# A nanobody against the helix and strands of HicB

A lone lysine stands out from a helix in an otherwise acidic and hydrophobic patch of the pilus assembly protein HicB from Verrucomicrobiae. This patch is the target of a 119-residue nanobody, and it also takes in neighboring strands and loops.

Target sequence, possibly one domain of the protein: MKARTEIEAIASRYLKWVRWSEEDECYVGSIPDLCGDCCHGDDEALVYAKLVSIAEDLVADFLEKGQLPRISARLQVAEPV

Starting nanobody: EVQLLESGGGLVQPGGSLRLSCAASGRIRYLVSMAWFRQAPGKERELVSEIYTIGFIFYADSVKGRFTISRDNSKNTLYLQMNSLKPEDTAVYYCNARRIDGGKIVDYWGQGTLVTVSS

Predicted starting complex, target first:
């Protein structure tokens, strides 16, 4: 089993993002390469904190199985004005 | 709450096949994975196969090449096709779903379906 700090380092490489969902009337958090949409709440920053914890738990799980999902998701950067 | 209802267990001869089904209902948004576990008498529950929402699939070594996990998202139903069954596959098979609740991964379990492989 990998050490906690190594799990944190690996988990930090997965894109995490939070958006307001008009349909759900809350913030929804996503980790596209680990779980997709996977948490929600009324506090945007707290939803992101949940994503950090979830990513660490999932990385630990995948490492137990001897495999990690490929890191493929990226945010599209808007062009400069 | 997630409710899981297994079906498809039964008695089968060595070399035979069975298909297990698990219908999921309730709060099924934010599922991370669904899985099949099994527990033989006197043994601990063991993971047989897991399918993640992102599409990753895991099989225990003892079932690779014989068992196939799949999920029908339109019916929220998990399947396990079990081929080339052996007596050592005899167990109660449990459906599992892992859901994120309050920032933590939580396991939900069905009541199980018995598979007996015997001559």
């Amino acid at each position: 089993m990998k050490a906690r700090t190594e799990i944190e380092a690996i988990a930090s490489r997965y894109l995490k993002w939070v958006r307001w969902s008009e349909e759900d009337e809350c913030y929804v958090g996503s980790i596209p390469d680990l779980c997709g949409d996977c948490c929600h709440g009324d506090d945007e920053a707290l939803v992101y904190a949940k994503l950090v914890s979830i990513a660490e738990d999932l990385v630990a799980d995948f490492l137990e199985k001897g495999q990690l999902p490929r890191i493929s998701a990226r945010l599209q950067v808007a062009e400069p004005v | 709450e997630v409710q899981l209802l297994e079906s498809g267990g039964g008695l089968v001869q060595p070399g035979g096949s069975l298909r297990l089904s698990c219908a999921a209902s309730g709060r099924i948004r934010y599922l991370v994975s669904m899985a099949w576990f099994r527990q033989a008498p006197g043994k601990e529950r063991e993971l047989v196969s897991e399918i993640y929402t992102i599409g990753f699939i895991f099989y225990a070594d003892s079932v690779k090449g014989r068992f196939t996990i799949s999920r029908d998202n339109s019916k929220n139903t998990l399947y396990l096709q079990m081929n080339s069954l052996k007596p050592e596959d005899t167990a109660v098979y449990y459906c599992n779903a892992r859901r994120i609740d309050g920032g933590k991964i939580v396991d939900y379990w069905g009541q199980g379906t018995l598979v007996t492989v015997s001559s």

Residues are numbered sequentially along each chain, without an antibody scheme. Every structure and effect described here comes from a computer prediction, and none has been confirmed by experiment. Each trial makes one edit to the current lead, initially the starting nanobody, and is judged against it.

## The helix face and the loop beside C35

Trial 1 is R98Y, in CDR3. The binder's arginine forms a salt bridge with target D61, while lying near the like charge of target K65. The predicted effect is strongly negative. The model cannot place the edited nanobody with confidence, which suggests that pairing with D61 outweighs any repulsion from the lysine.

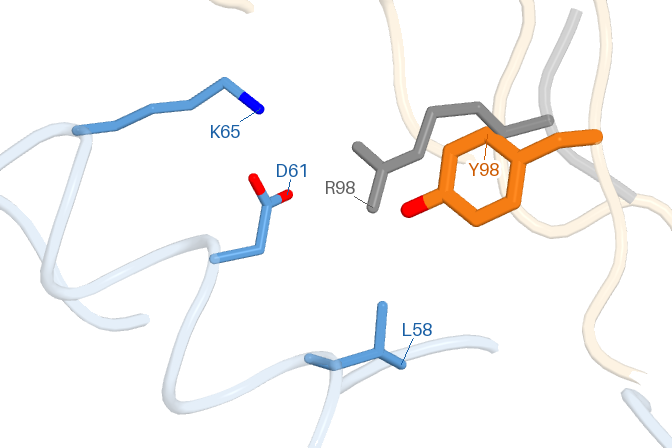
R98Y beside target L58, D61 and K65, with the old side chain in gray, the new one in orange and target residues in blue. Only one of the repeated predictions is pictured each time, with dashes for its possible hydrogen bonds; only those that persist from model to model count as bonds in the text.

Trial 2, T53P, changes a CDR2 threonine that only grazes target C35. The calculation disfavors it. Proline grazes C35 too, but binder I54 loses its packing there, even as binder Y30 gains contacts with target D24 and V28, and binder V32 with target L58. Proline restricts the backbone and may hold the loop in a less suitable shape.

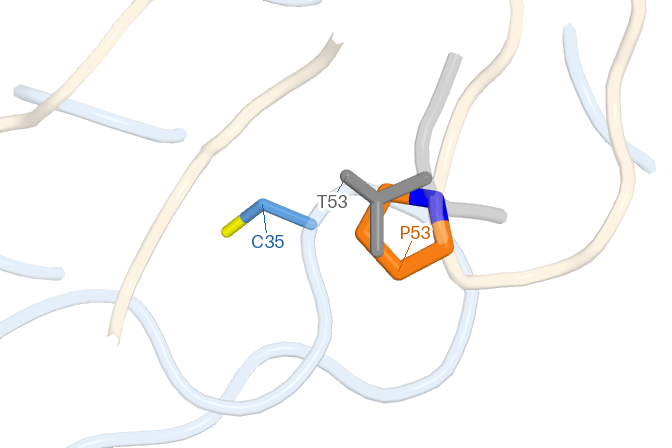
T53P near target C35.

In trial 3, F56Y adds a hydroxyl to a CDR2 ring that rests on target F62 and Q67. The predicted effect is neutral. Tyrosine keeps both contacts, reaches target P69 and hydrogen bonds to the backbone of target R70. The new bond may merely repay the cost of taking those polar groups out of water.

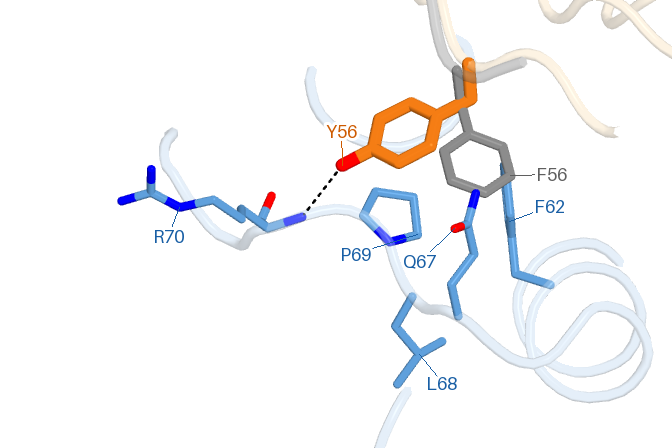
F56Y with target F62, Q67, P69 and R70.

Trial 4 is Y52I. This CDR2 tyrosine hydrogen bonds to target D61 and K65 and packs against F62 and K65. The edit is heavily disfavored, and no reliable binding arrangement emerges. Isoleucine remains hydrophobic, but probably lacks both the reach and the polar tip that this spot calls for.

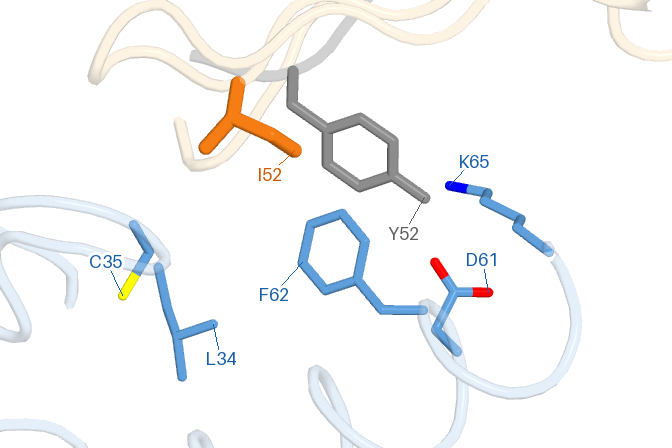
Y52I with target L34, C35, D61, F62 and K65.

Trial 5, Y52E, offers glutamate in place of the same tyrosine and its contacts with target D61, F62 and K65. The predicted effect is again strongly negative, leaving the docking uncertain. A carboxylate could in principle pair with K65, but it would also approach acidic D61 and offer F62 no ring.

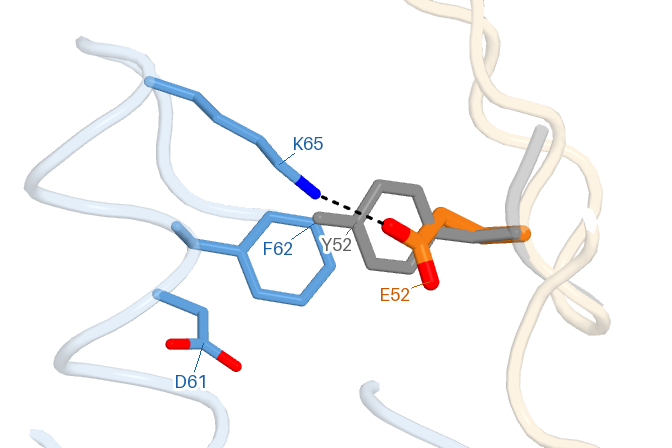
Y52E facing target D61, F62 and K65.

Trial 6, I54H, alters a binder isoleucine lying against target D33, L34, C35 and P69. Its predicted effect is negative. Histidine packs against D33 and L34 and hydrogen bonds to their backbone, but gives up C35 and P69. New contacts elsewhere, including a hydrogen bond from binder T53 to the target's C35 backbone, do not make up the difference. This niche seems better suited to an aliphatic group than to a polar ring.

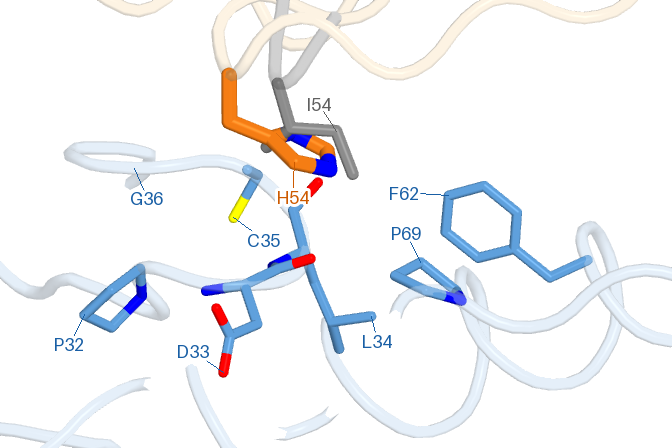
I54H among target D33, L34, C35 and P69.

Trial 7 makes Y52N, at the tyrosine that links target D61, F62 and K65. The calculation disfavors the edit, though less severely than the other two at this position. Asparagine only brushes target L34 and F62 and makes neither hydrogen bond, while binder Y30 and V32 pick up contacts elsewhere. Taken together, the three substitutions suggest that tyrosine's value lies in combining a broad ring with a hydroxyl at the right distance.

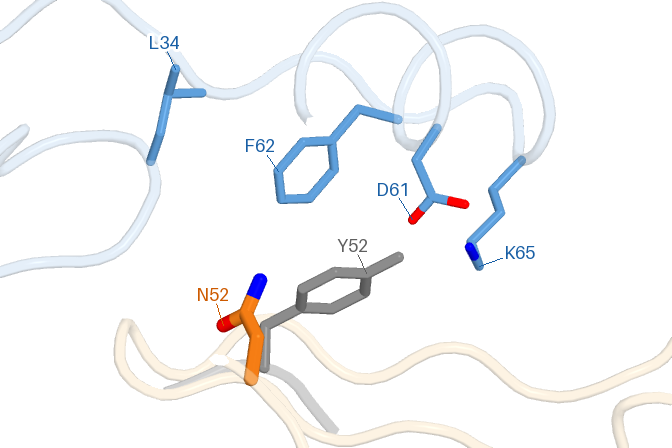
Y52N with target L34, D61, F62 and K65.

## The strand surface and the rim at Q67

Trial 8, Y30F, removes the hydroxyl from a CDR1 tyrosine lying across target D37, C38 and H40. The calculation is indifferent. Phenylalanine retains those contacts and adds target V28, so the ring appears sufficient here. The starting nanobody is still the current lead.

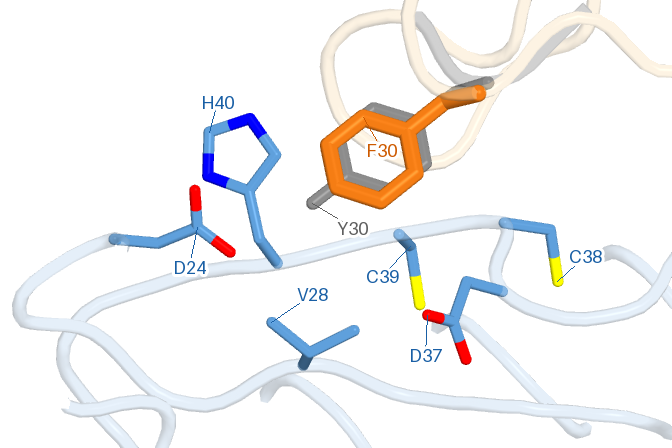
Y30F over target V28, D37, C38 and H40.

In trial 9, F56E puts an acid in place of the binder ring that touches target F62 and Q67. The predicted effect is positive, and this design becomes the current lead. Glutamate itself packs only against F62, but binder I57 now makes a backbone hydrogen bond to target Q67, and binder F58 packs against that glutamine too. No new salt bridge appears. Removing a ring, which the tyrosine variant retained, may let the neighboring residues settle closer to Q67.

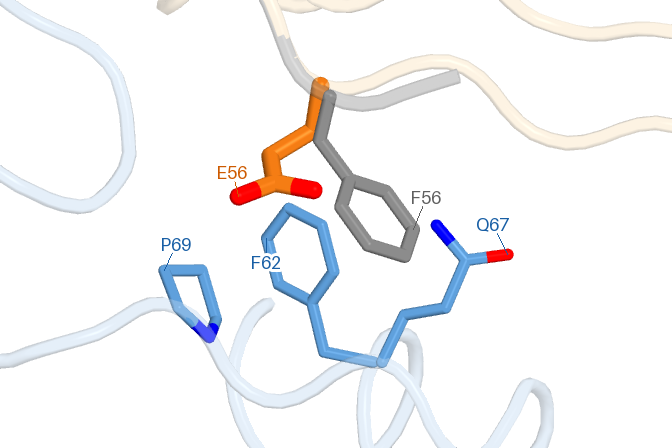
F56E beside target F62, Q67 and P69.

## The helix from I54 to K65

Trial 10 applies R98Y to the lead carrying F56E, again replacing the salt-bridge partner of target D61. The calculation strongly disfavors it. This time there is a structure to inspect: tyrosine hardly reaches target L58 and D61, binder I100 loses target C38, and binder I105 loses L58. New CDR1 contacts, among them a salt bridge from binder R29 to target D37, do not compensate. The arginine probably helps hold CDR3 against the target.

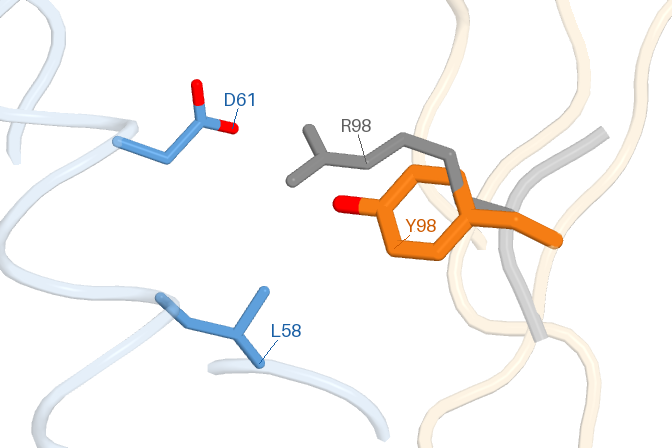
R98Y near target L58 and D61.

Trial 11, I100L, moves the branch point of a CDR3 side chain that packs against target C38 and target I54. The predicted effect is negative. Leucine touches the same two residues, so the contacts do not explain the loss.

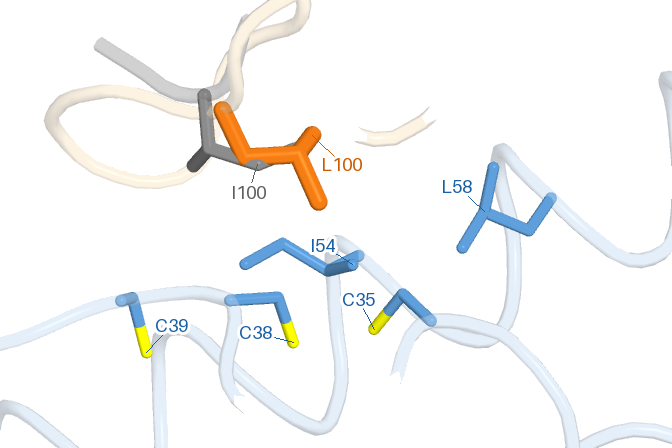
I100L with target C35, C38, I54 and L58.

Trial 12 is F58E, at a CDR2 phenylalanine resting on target K65 and Q67. It is strongly disfavored, and the model finds no trustworthy placement for the nanobody. A nearby lysine is evidently no guarantee that an acid will suit. Lysine also has a long hydrocarbon stem, and the ring's packing against it is probably what glutamate cannot replace.

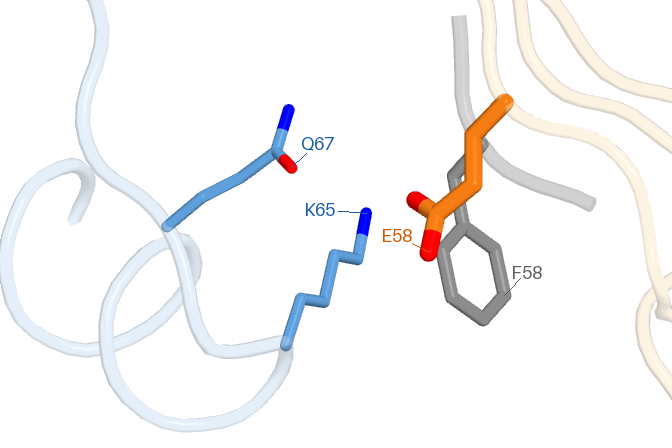
F58E next to target K65 and Q67.

## Around C35, C38 and H40

In trial 13, T53V swaps a hydroxyl for a methyl on the binder residue that skims target C35. The calculation favors it, and the current lead now carries T53V/F56E. Valine still only skims C35, but binder Y30 gains packing against target C39 and a hydrogen bond to target H40. The benefit therefore looks indirect. Valine keeps threonine's branched shape without proline's backbone restriction, and may subtly adjust how the loops sit.

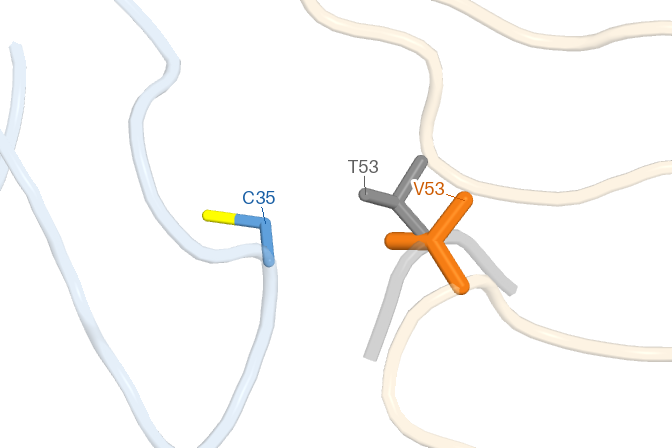
T53V near target C35.

Trial 14, L31P, changes a CDR1 leucine in marginal contact with target C35. The predicted effect is negligible, and the edit is not kept. Proline is just as marginal, while binder I100 gains packing against C35. This position seems to accommodate a backbone restriction better than binder position 53 does.

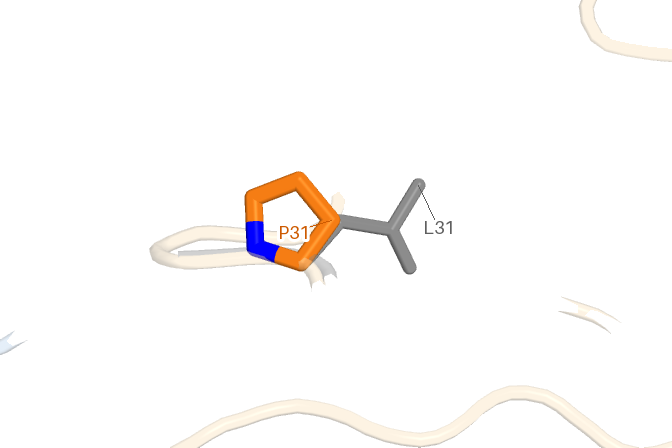
L31P, with no target residue close enough to be drawn.

Trial 15, G103D, gives a side chain to a CDR3 glycine that scarcely meets target I54. The calculation neither favors nor disfavors it. Aspartate packs against target K50 without forming a salt bridge, and binder I100 again reaches target C35. Contact at this edge appears to count for little, and glycine stays.

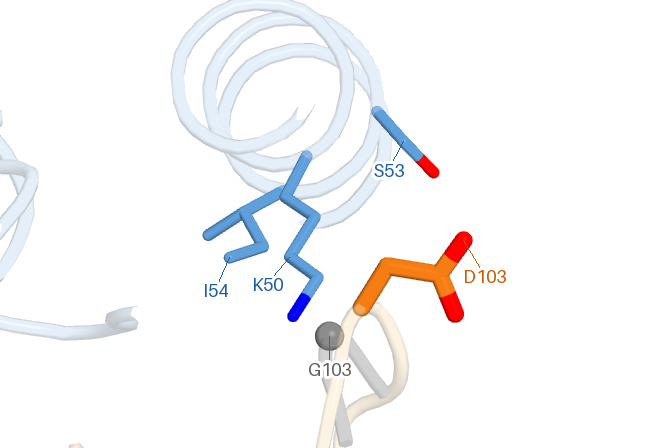
G103D beside target K50, S53 and I54.

Trial 16, I54V, shortens the binder isoleucine, which in the current lead touches target D33, L34, C35, F62 and P69. The predicted effect is neutral, so isoleucine is retained. Valine lets go of F62 and P69 but holds the other three. Since histidine lost C35 and fared worse, aliphatic packing along D33 to C35 may matter more than the extra reach.

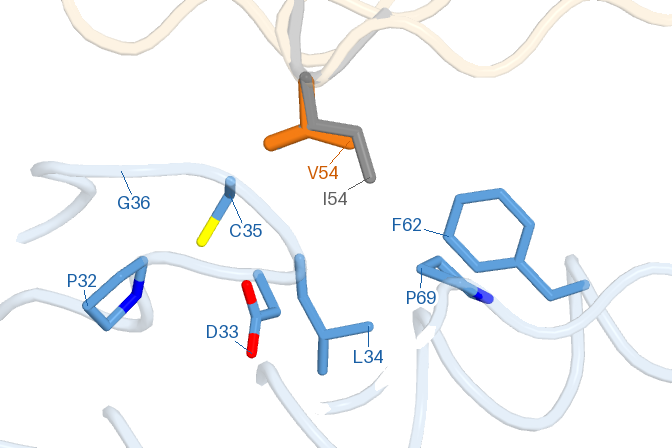
I54V among target D33, L34, C35, F62 and P69.

Trial 17 returns to I100L, now with T53V present, at the binder isoleucine that touches target C38 and target I54. The calculation registers essentially no change, and the lead stands. Leucine keeps both contacts and adds target C35, while binder I105 loses target L58. These shifts may offset each other. The cost of this edit seems to depend on its surroundings, but in neither setting does leucine improve on isoleucine.

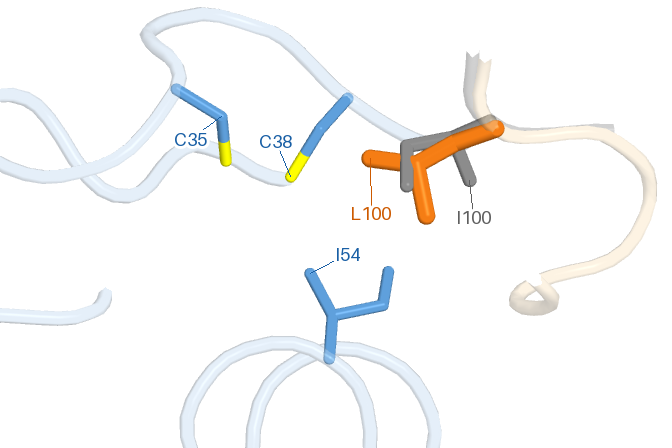
I100L with target C35, C38 and I54.

Trial 18, Y30Q, replaces the binder ring that now spans target D37, C38, C39 and H40 and hydrogen bonds to H40. The predicted effect is negative. Glutamine holds on to C38 alone. Given that phenylalanine was tolerated earlier, the loss of broad aromatic packing is the likeliest cause.

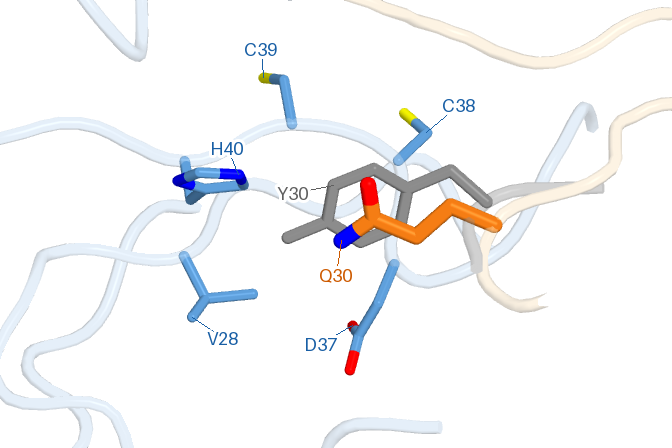
Y30Q over target V28, D37, C38, C39 and H40.

## The assembled interface

The best design overall carries T53V/F56E. The calculation strongly favors it over the starting nanobody and models its interface with confidence. Both edits lie in CDR2, and both appear to work through the contacts of other binder residues.

Final nanobody: EVQLLESGGGLVQPGGSLRLSCAASGRIRYLVSMAWFRQAPGKERELVSEIYVIGEIFYADSVKGRFTISRDNSKNTLYLQMNSLKPEDTAVYYCNARRIDGGKIVDYWGQGTLVTVSS

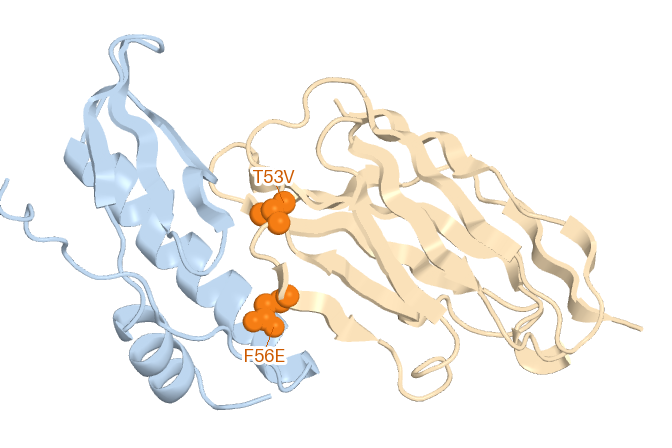
The final complex, with the target in pale blue, the binder in pale orange and the side chains changed by T53V/F56E as orange spheres.

The predictions favor a binder that meets the target's D61, F62 and K65 with three side chains: arginine at 98 for the salt bridge, tyrosine at 52 for packing and hydrogen bonds, and phenylalanine at 58 against the lysine and nearby Q67. They also favor an aromatic ring at binder position 30 across the target's strand surface, isoleucine or valine at 54 beside target D33 to C35, and isoleucine at 100 against target C38 and I54. Binder R29 and E50 keep salt bridges to target D24 and K65, and I105 packs against target L58, though none of the three is tested by an edit.

Around these contacts, the predictions prefer valine at binder position 53 and glutamate over a ring at 56, while the edits tried at 31 and 103 make little difference. They advise against proline at 53, histidine at 54, glutamine at 30 and tyrosine at 98, against giving up the tyrosine at 52, and against trading the ring at 58 for an acid simply because the target's lysine is close.